# Designing an antibody against a Luteimonas DUF2188 domain-containing protein

Target sequence: MERNLVVIEPAPTGWRVADDLAGSDTFATKAKAILAAYALASERQQRTGRAVAIKMPDGWGGTMVVGAEA

Starting antibody Fv, with heavy (HC) and light (LC) chains each numbered sequentially: VH: QVQLVQSGAEVKKPGSSVKVSCKASGGSSSIHSLSWVRQAPGQGLEWMGRIVLTNGRTNYAQKFQGRVTITADESTSTAYMELSSLRSEDTAVYYCASFVITRLGTVTEEMIWGQGTMVTVSS VL: DIQMTQSPSSLSASVGDRVTITCRASQGIYDDLAWYQQKPGKAPKLLIYDATSLQTGVPSRFSGSGSGTDFTFTISSLQPEDIATYYCQQMKKLPSTFGGGTKVEIK

This is the structural model for those sequences.
């Protein structure tokens, strides 16, 4: 089964939102990157009918994976 | 809103183990990562470890590696921290804390803390 | 591990004074820093996340600044209810680490 994953990760001057099936964009703030990641994941989930996950910072210095819905 | 409610205070003997619980309510599906942080009397905050609730992955501070075990029970929305081989210096208040991201018009980050569990290790 | 050096360890100030607390990270953490307030017998309360973002419901007299390794927390006009211990926390890299704390008192 193919994994649908959007990744939020640090970049030199902000936050990168990367898609394993598409390119990446960089955002000045973590909040903007999170919004963009949910929008991207939601749009792909709507288009493909498959669950899309988001990997993001967990607030403790590690990462966590969340679902795109809601 | 999300609340974290911890189990009650415990008095333990040296060499024993303690297991503290942390139950999430009021939106527990929004909790994805949970840490345990302790504070000895009159001292600062010390991160012990965390669990990613979606896959059970744990990471522990080096100081506690081998003595701490963090687990979660999805069916009861409850996380646990077990500390073994207790010593007097393990006397502390133990907190669970969860990072929560809320998406309502904008994104806000929140850290929700339990009320703390006092663990006293004495002969 | 990233060490957080917080100063001062304690301070006394009068109501209405500007209070400044600093944290320095042993390596770059960009803006992945939080500030907490803790009153005796209570859990820590998040005041500021991402170095500068004020948590919902936190009075505007609290602010944070800085990025990289040097961070400042400011109370623009100290109030009696601000008596507490304040902590910084880096959230960039596991293990998460806290500053040693700053006890703030009213003289």
């Amino acid at each position: 089964m193919e994994r649908n994953l959007v990744v939020i990760e640090p970049a030199p001057t902000g936050w990168r939102v990367a898609d394993d099936l598409a390119g990446s964009d960089t955002f000045a703030t973590k909040a903007k990157a999170i919004l963009a990641a949910y929008a991207l994941a939601s749009e792909r989930q709507q288009r493909t009918g498959r669950a899309v996950a988001i990997k993001m910072p967990d607030g403790w210095g590690g990462t966590m994976v969340v679902g795109a819905e809601a | 809103q999300v609340q974290l409610v911890q189990s009650g205070a415990e008095v333990k003997k040296p060499g024993s183990s303690v297991k503290v619980s942390c139950k999430a309510s009021g939106g527990s599906s929004s909790i994805h990562s949970l840490s345990w942080v302790r504070q000895a009397p009159g001292q600062g905050l010390e991160w012990m470890g965390r669990i990613v609730l979606t896959n059970g992955r744990t990471n522990y501070a080096q100081k506690f590696q081998g003595r701490v075990t963090i687990t979660a029970d999805e069916s009861t929305s409850t996380a646990y921290m077990e500390l073994s081989s207790l010593r007097s210096e393990d006397t502390a208040v133990y907190y669970c804390a969860s990072f929560v991201i809320t998406r309502l018009g904008t994104v806000t980050e929140e850290m929700i803390w339990g009320q703390g569990t006092m663990v006293t290790v004495s002969s | 591990d990233i060490q957080m050096t917080q100063s001062p360890s304690s301070l006394s100030a009068s109501v209405g004074d500007r209070v400044t607390i600093t944290c320095r990270a042993s390596q770059g953490i960009y803006d992945d820093l939080a500030w907490y307030q803790q009153k005796p017998g209570k859990a820590p309360k998040l005041l500021i996340y991402d170095a500068t973002s004020l948590q919902t419901g936190v009075p505007s007299r609290f602010s944070g600044s800085g990025s990289g390794t040097d961070f400042t927390f400011t109370i623009s006009s100290l109030q009696p209810e601000d008596i507490a211990t304040y902590y910084c926390q880096q959230m960039k890299k596991l293990p998460s680490t806290f500053g040693g704390g700053t006890k703030v008192e009213i003289k």

Every structure and binding effect described here was computed, not measured.

## Trial 1

Replacing LC Lys93 with Ser left computed binding about level. Both side chains in this CDR-L3 position only grazed target Trp60 and Gly61, so the lysine's length and charge probably contributed little. The starting design remained the template.

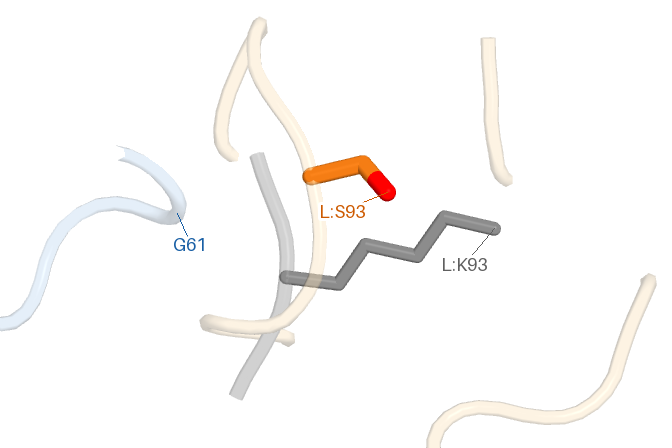
LC Lys93 to Ser near target Gly61, with the old side chain gray, the new one orange and target residues blue. Only one of the repeated predictions is pictured each time, with dashes for its possible hydrogen bonds; the text counts only contacts that most of the models share.

## Trial 2

HC His32 to Leu, in CDR-H1, was predicted to destabilize the complex. The histidine had rested against Val66 on a target strand. Leucine would seem a reasonable neighbor for valine, but the variant could not be placed reliably, leaving the drop unexplained.

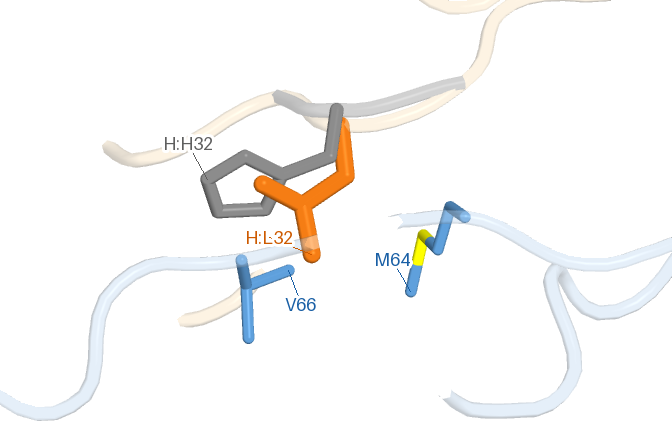
HC His32 to Leu, overlaid on the earlier pose, with target Met64 and Val66.

## Trial 3

With HC Phe99 to Ser, LC Asp50 to Thr and LC Leu94 to His, computed binding fell steeply. HC Phe99 had covered target Asp58, Gly59 and Met64, LC Leu94 had lined the loop from target Trp60 to Gly62, and LC Asp50 had formed a salt bridge with target Lys30. No dependable pose emerged, and losing either nonpolar surface or charge pairing could have been responsible.

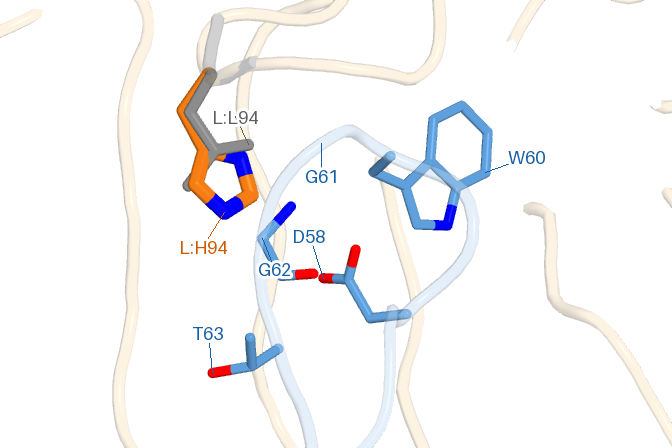
LC Leu94 to His, overlaid on the earlier pose, beside target Asp58 and Trp60 through Thr63.

## Trial 4

HC Arg50 to Glu, LC Asp32 to His and LC Lys92 to Ala together made little difference to computed binding. The glutamate put a negative charge beside target Asp58, where arginine had made a salt bridge, and both LC salt bridges to target Lys30 disappeared. New contacts from LC His32 to target Pro10 and HC Ile101 to target Met64 may have compensated. The template was unchanged.

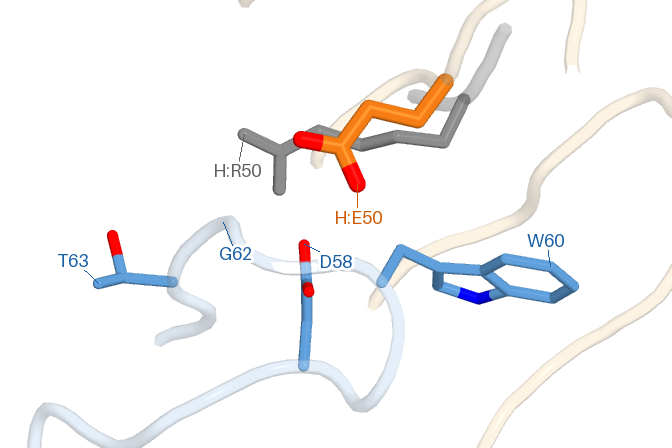
HC Arg50 to Glu with target Asp58, Trp60, Gly62 and Thr63.

## Trial 5

Computed binding went down with HC Ser35 to Met, HC Val107 to Tyr and LC Gln89 to Val. HC Ser35 and LC Gln89 had flanked target Trp60, the serine hydrogen bonding to it, while HC Val107 met Ile34 and Leu35 on the target helix. The larger methionine or tyrosine may have crowded these sites, though the new pose was too uncertain to tell.

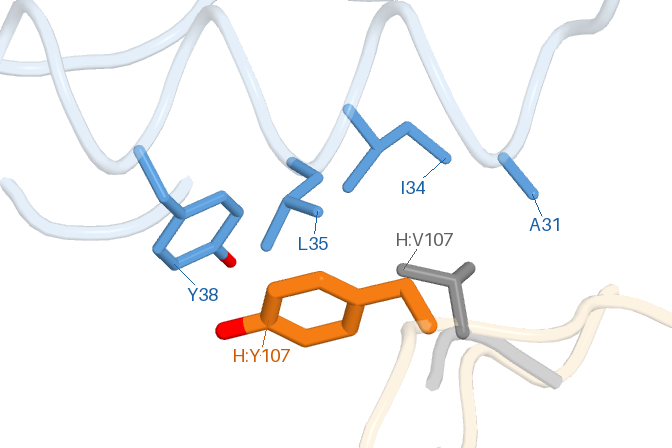
HC Val107 to Tyr with target Ala31, Ile34, Leu35 and Tyr38.

## Trial 6

LC Tyr30 to Ala was predicted to leave the complex about as stable as before. The CDR-L1 tyrosine had touched target Gly14 and hydrogen bonded to the backbone of target Thr13. Alanine did neither, suggesting that those contacts were dispensable. The template kept its tyrosine.

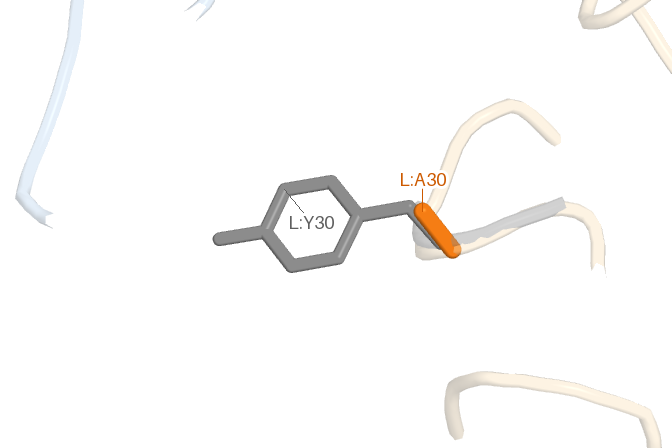
LC Tyr30 to Ala, with the old binder overlaid on the new pose and no target residue near enough to draw.

## Trial 7

Combining HC Ser35 to Phe, HC Thr54 to Lys and HC Phe99 to Asp was predicted to destabilize the complex severely. No trustworthy pose resulted. In the template's geometry, phenylalanine could crowd target Trp60, aspartate could repel target Asp58, and lysine might lose the threonine's hydrogen bond to the target Val65 backbone.

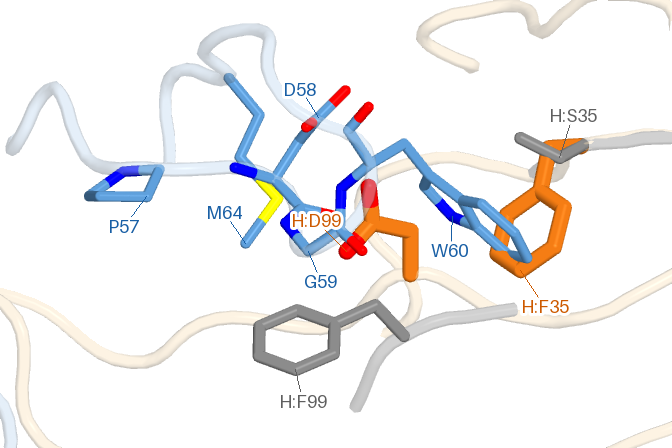
HC Phe99 to Asp and HC Ser35 to Phe, overlaid on the earlier pose, with target Pro57 through Trp60 and Met64.

## Trial 8

HC Ser35 to Met with HC Phe99 to His sent computed binding sharply down. Histidine kept a ring near target Asp58, Gly59 and Met64, but a smaller, more polar one, while methionine added bulk beside target Trp60. Either could have disturbed the fit, and the variant's placement was unresolved.

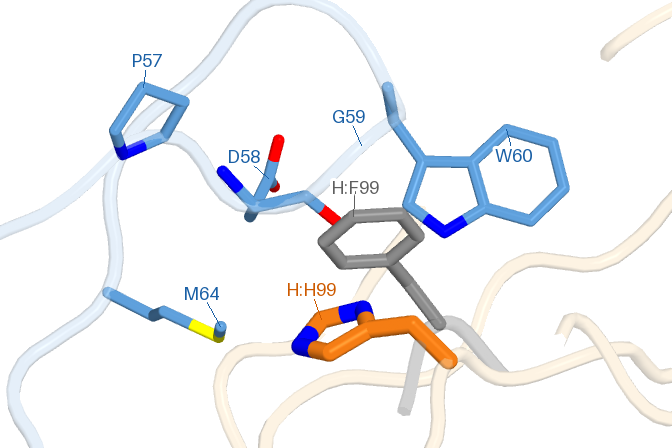
HC Phe99 to His, overlaid on the earlier pose, with target Pro57 through Trp60 and Met64.

## Trial 9

Computed binding held roughly steady after HC Arg57 to Asn and LC Lys93 to Met. The arginine's hydrogen bonds to target Thr63 vanished, and methionine merely brushed target Trp60 and Gly61, as lysine had. Neither position appeared critical, and neither replacement was kept.

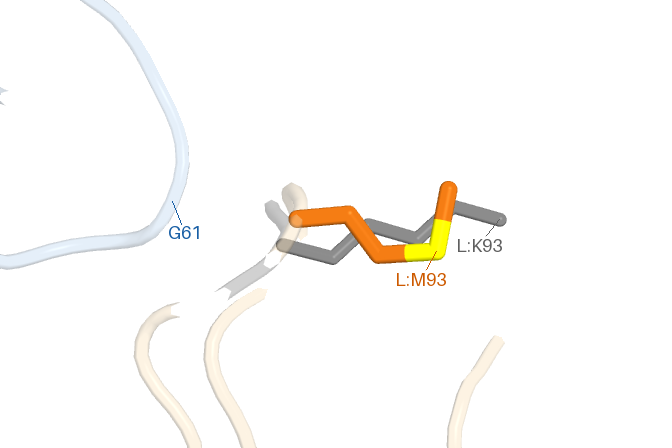
LC Lys93 to Met near target Gly61.

## Trial 10

HC Met111 to Ile, in CDR-H3, was predicted to stabilize the complex. Both residues lay against target Trp60, but the neighbors rearranged: HC Ser33 took over from HC Ser35 in hydrogen bonding to the tryptophan, and HC Arg50 gained contact with it as HC Val37 lost contact. The shorter, branched isoleucine may have seated the ring better. This variant became the template.

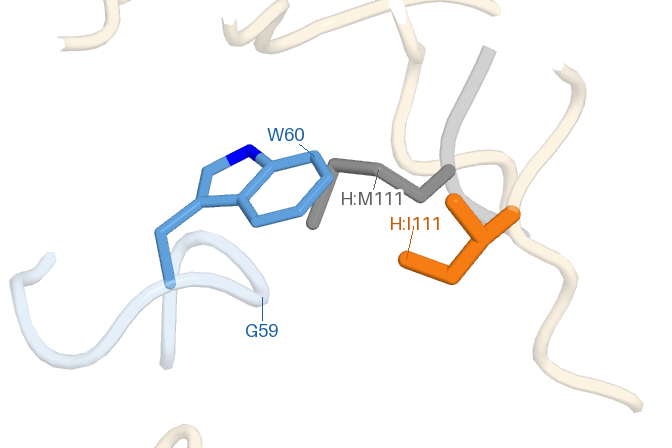
HC Met111 to Ile with target Gly59 and Trp60.

## Trial 11

Together, HC Val52 to His, HC Arg103 to Trp and LC Met91 to Gln lowered computed binding greatly. The histidine traded valine's contact with target Met64 for a hydrogen bond to the target Val65 backbone. The tryptophan reached target Ile34 and Leu35 as well as Tyr38, while the glutamine bonded to the target Gly59 backbone but left Trp60. Perhaps the nonpolar contacts surrendered mattered more than those gained.

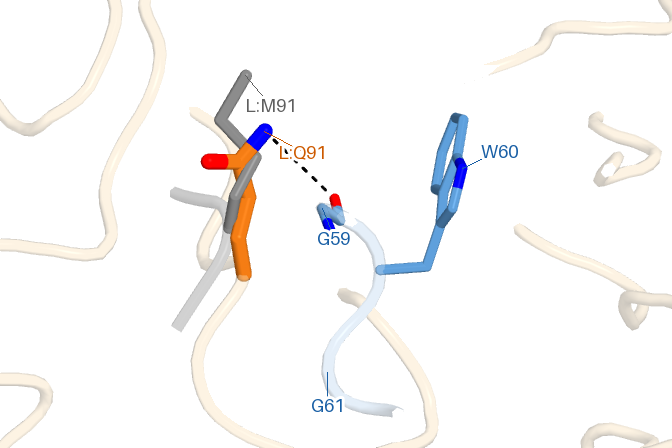
LC Met91 to Gln with target Gly59, Trp60 and Gly61.

## Trial 12

HC Leu34 to Tyr was predicted to destabilize the complex substantially. Both residues only skimmed target Trp60, and although LC Tyr30 lost touch with target Thr13 and Gly14, the contacts hardly explained so large a drop. This CDR-H1 position usually faces the antibody's core, where tyrosine may have been too bulky.

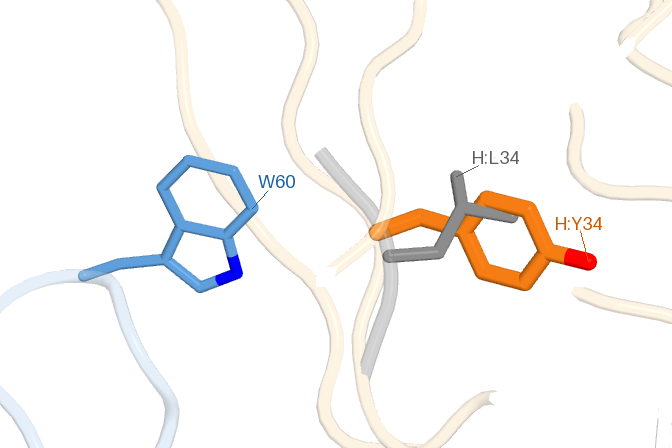
HC Leu34 to Tyr near target Trp60.

## Trial 13

With LC Tyr30 to Arg and LC Met91 to His, computed binding went up. The arginine lay along target Pro10 and hydrogen bonded to the backbone of target Ala11 and Gly14, a role suited to its long, donor-rich side chain. The histidine preserved methionine's contacts with target Gly59 and Trp60 and the backbone hydrogen bond to Gly61. Either might have driven the gain, and both entered the template.

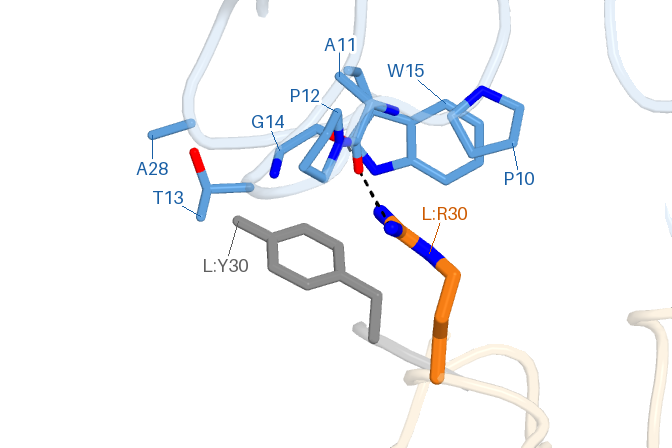
LC Tyr30 to Arg with target Pro10 through Trp15 and Ala28.

## Trial 14

HC Phe99 to Ala, LC Arg30 to Tyr and LC Leu94 to Ile brought a large fall in computed binding. Alanine no longer reached target Gly59 or Met64, and tyrosine lacked the arginine's hydrogen bonds. Isoleucine lost both the contact with target Trp60 and the backbone bond to Gly61. Other residues closed in on the tryptophan, apparently without making up the difference.

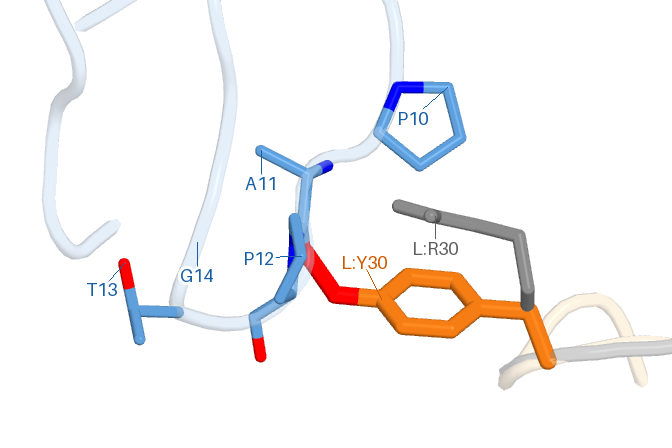
LC Arg30 to Tyr, with the old binder overlaid on the new pose, beside target Pro10 through Gly14.

## Trial 15

LC Arg30 to Thr, LC Lys92 to Gly and LC Ser96 to Asp were predicted to destabilize the complex strongly. LC Ser96 had touched target Trp60 and hydrogen bonded to its backbone, so aspartate may have buried a charge there. Threonine also lacked arginine's reach toward target Pro10, and glycine could have loosened CDR-L3. Without a credible pose, these remained possibilities.

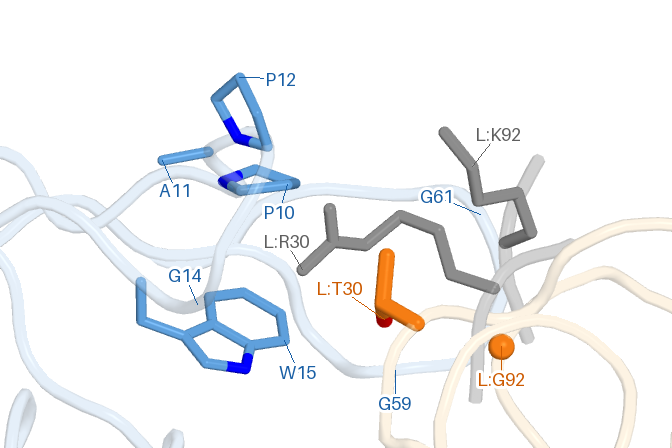
LC Arg30 to Thr and LC Lys92 to Gly near target Pro10, Ala11, Pro12, Gly14, Trp15, Gly59 and Gly61.

## Trial 16

LC Asp32 to Asn had little effect on computed binding. In this template the aspartate only lightly touched target Trp15 and Lys30, so its charge probably mattered little. Asparagine stayed near the tryptophan and was not adopted.

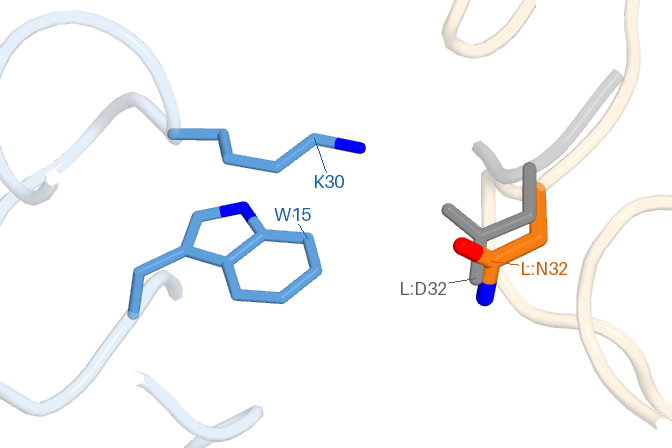
LC Asp32 to Asn with target Trp15 and Lys30.

## Trial 17

HC His32 to Leu, LC Ser53 to Thr and LC Lys92 to Tyr raised computed binding and were all carried forward. The leucine kept a nonpolar contact with target Met64 but left Val66, the threonine made no lasting contact, and the tyrosine just grazed target Gly61. Nearby, HC Ser33 and HC Arg50 re-engaged target Trp60. Since the same leucine alone had lowered computed binding in trial 2, its effect seemed to depend on the surrounding sequence.

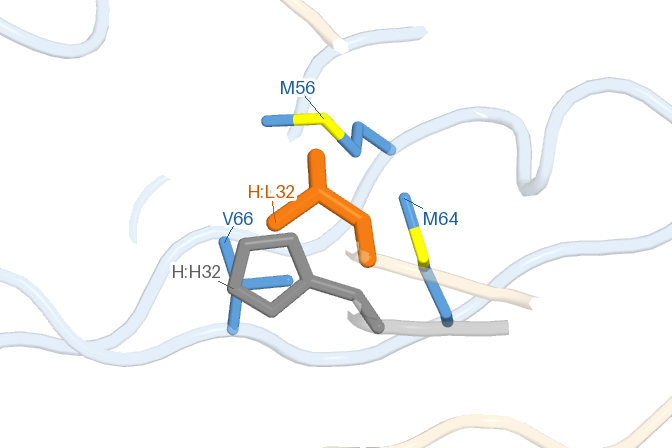
HC His32 to Leu with target Met56, Met64 and Val66.

## Trial 18

After HC Arg50 to Asn, HC Arg103 to His and LC Arg30 to Lys, computed binding dropped far below the template's. Asparagine gave up the salt bridge to target Asp58 and the contacts with Trp60 and Thr63. Histidine lost target Tyr38, and lysine lost target Pro10. Because trial 4 had tolerated losing HC Arg50, the combined losses were a safer explanation than that salt bridge alone.

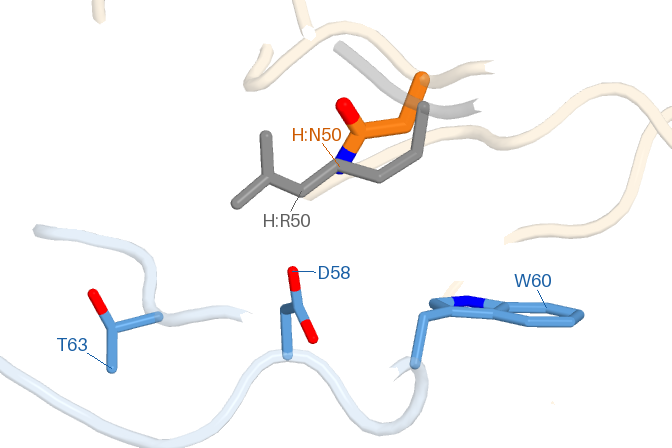
HC Arg50 to Asn with target Asp58, Trp60 and Thr63.

## What the target wants

The best design came from trial 17, carrying HC Leu32 and Ile111 with LC Arg30, Thr53, His91 and Tyr92. Its computed binding was far above the start's, with moderate confidence in the modelled interface.

Final sequence: VH: QVQLVQSGAEVKKPGSSVKVSCKASGGSSSILSLSWVRQAPGQGLEWMGRIVLTNGRTNYAQKFQGRVTITADESTSTAYMELSSLRSEDTAVYYCASFVITRLGTVTEEIIWGQGTMVTVSS VL: DIQMTQSPSSLSASVGDRVTITCRASQGIRDDLAWYQQKPGKAPKLLIYDATTLQTGVPSRFSGSGSGTDFTFTISSLQPEDIATYYCQQHYKLPSTFGGGTKVEIK

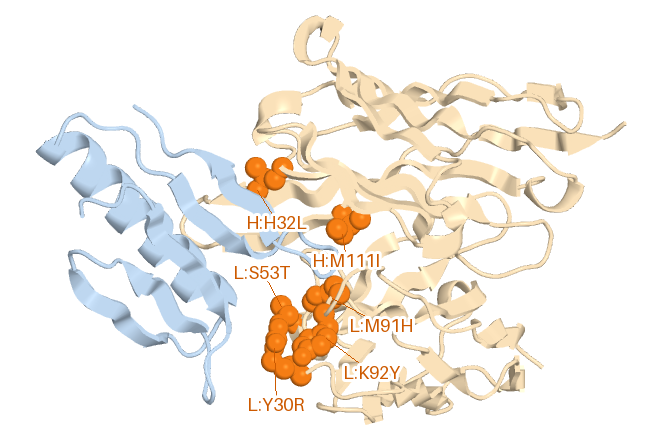
The final complex, with the target pale blue, the binder pale orange and side chains differing from the start as orange spheres.

The predictions favored a close-fitting pocket for the target's Trp60 loop. Its lining combined nonpolar HC Trp47, Phe99 and Ile111 and LC Leu94 with small, uncharged HC Ser33, HC Ser35 and LC Ser96, while LC His91 held the target Gly61 backbone. Isoleucine at HC 111 was the only gain traced to a single replacement.

Around that pocket, the best model matched nonpolar HC Leu32 and Val52 to target Met64, and HC Val107 to target Ile34 and Leu35. HC Arg103 and LC Arg30 reached target Tyr38 and Pro10, respectively. HC Arg50 paired with target Asp58, and HC Glu109 and LC Asp50 with target Lys30, though salt bridges were not always essential. HC 57, LC 32 and LC 93 appeared permissive.

The predictions argued against tyrosine at HC 34. On evidence from combined replacements only, they also disfavored bulk at HC 35, small or polar residues at HC 99, charge at LC 96 and giving up leucine at LC 94.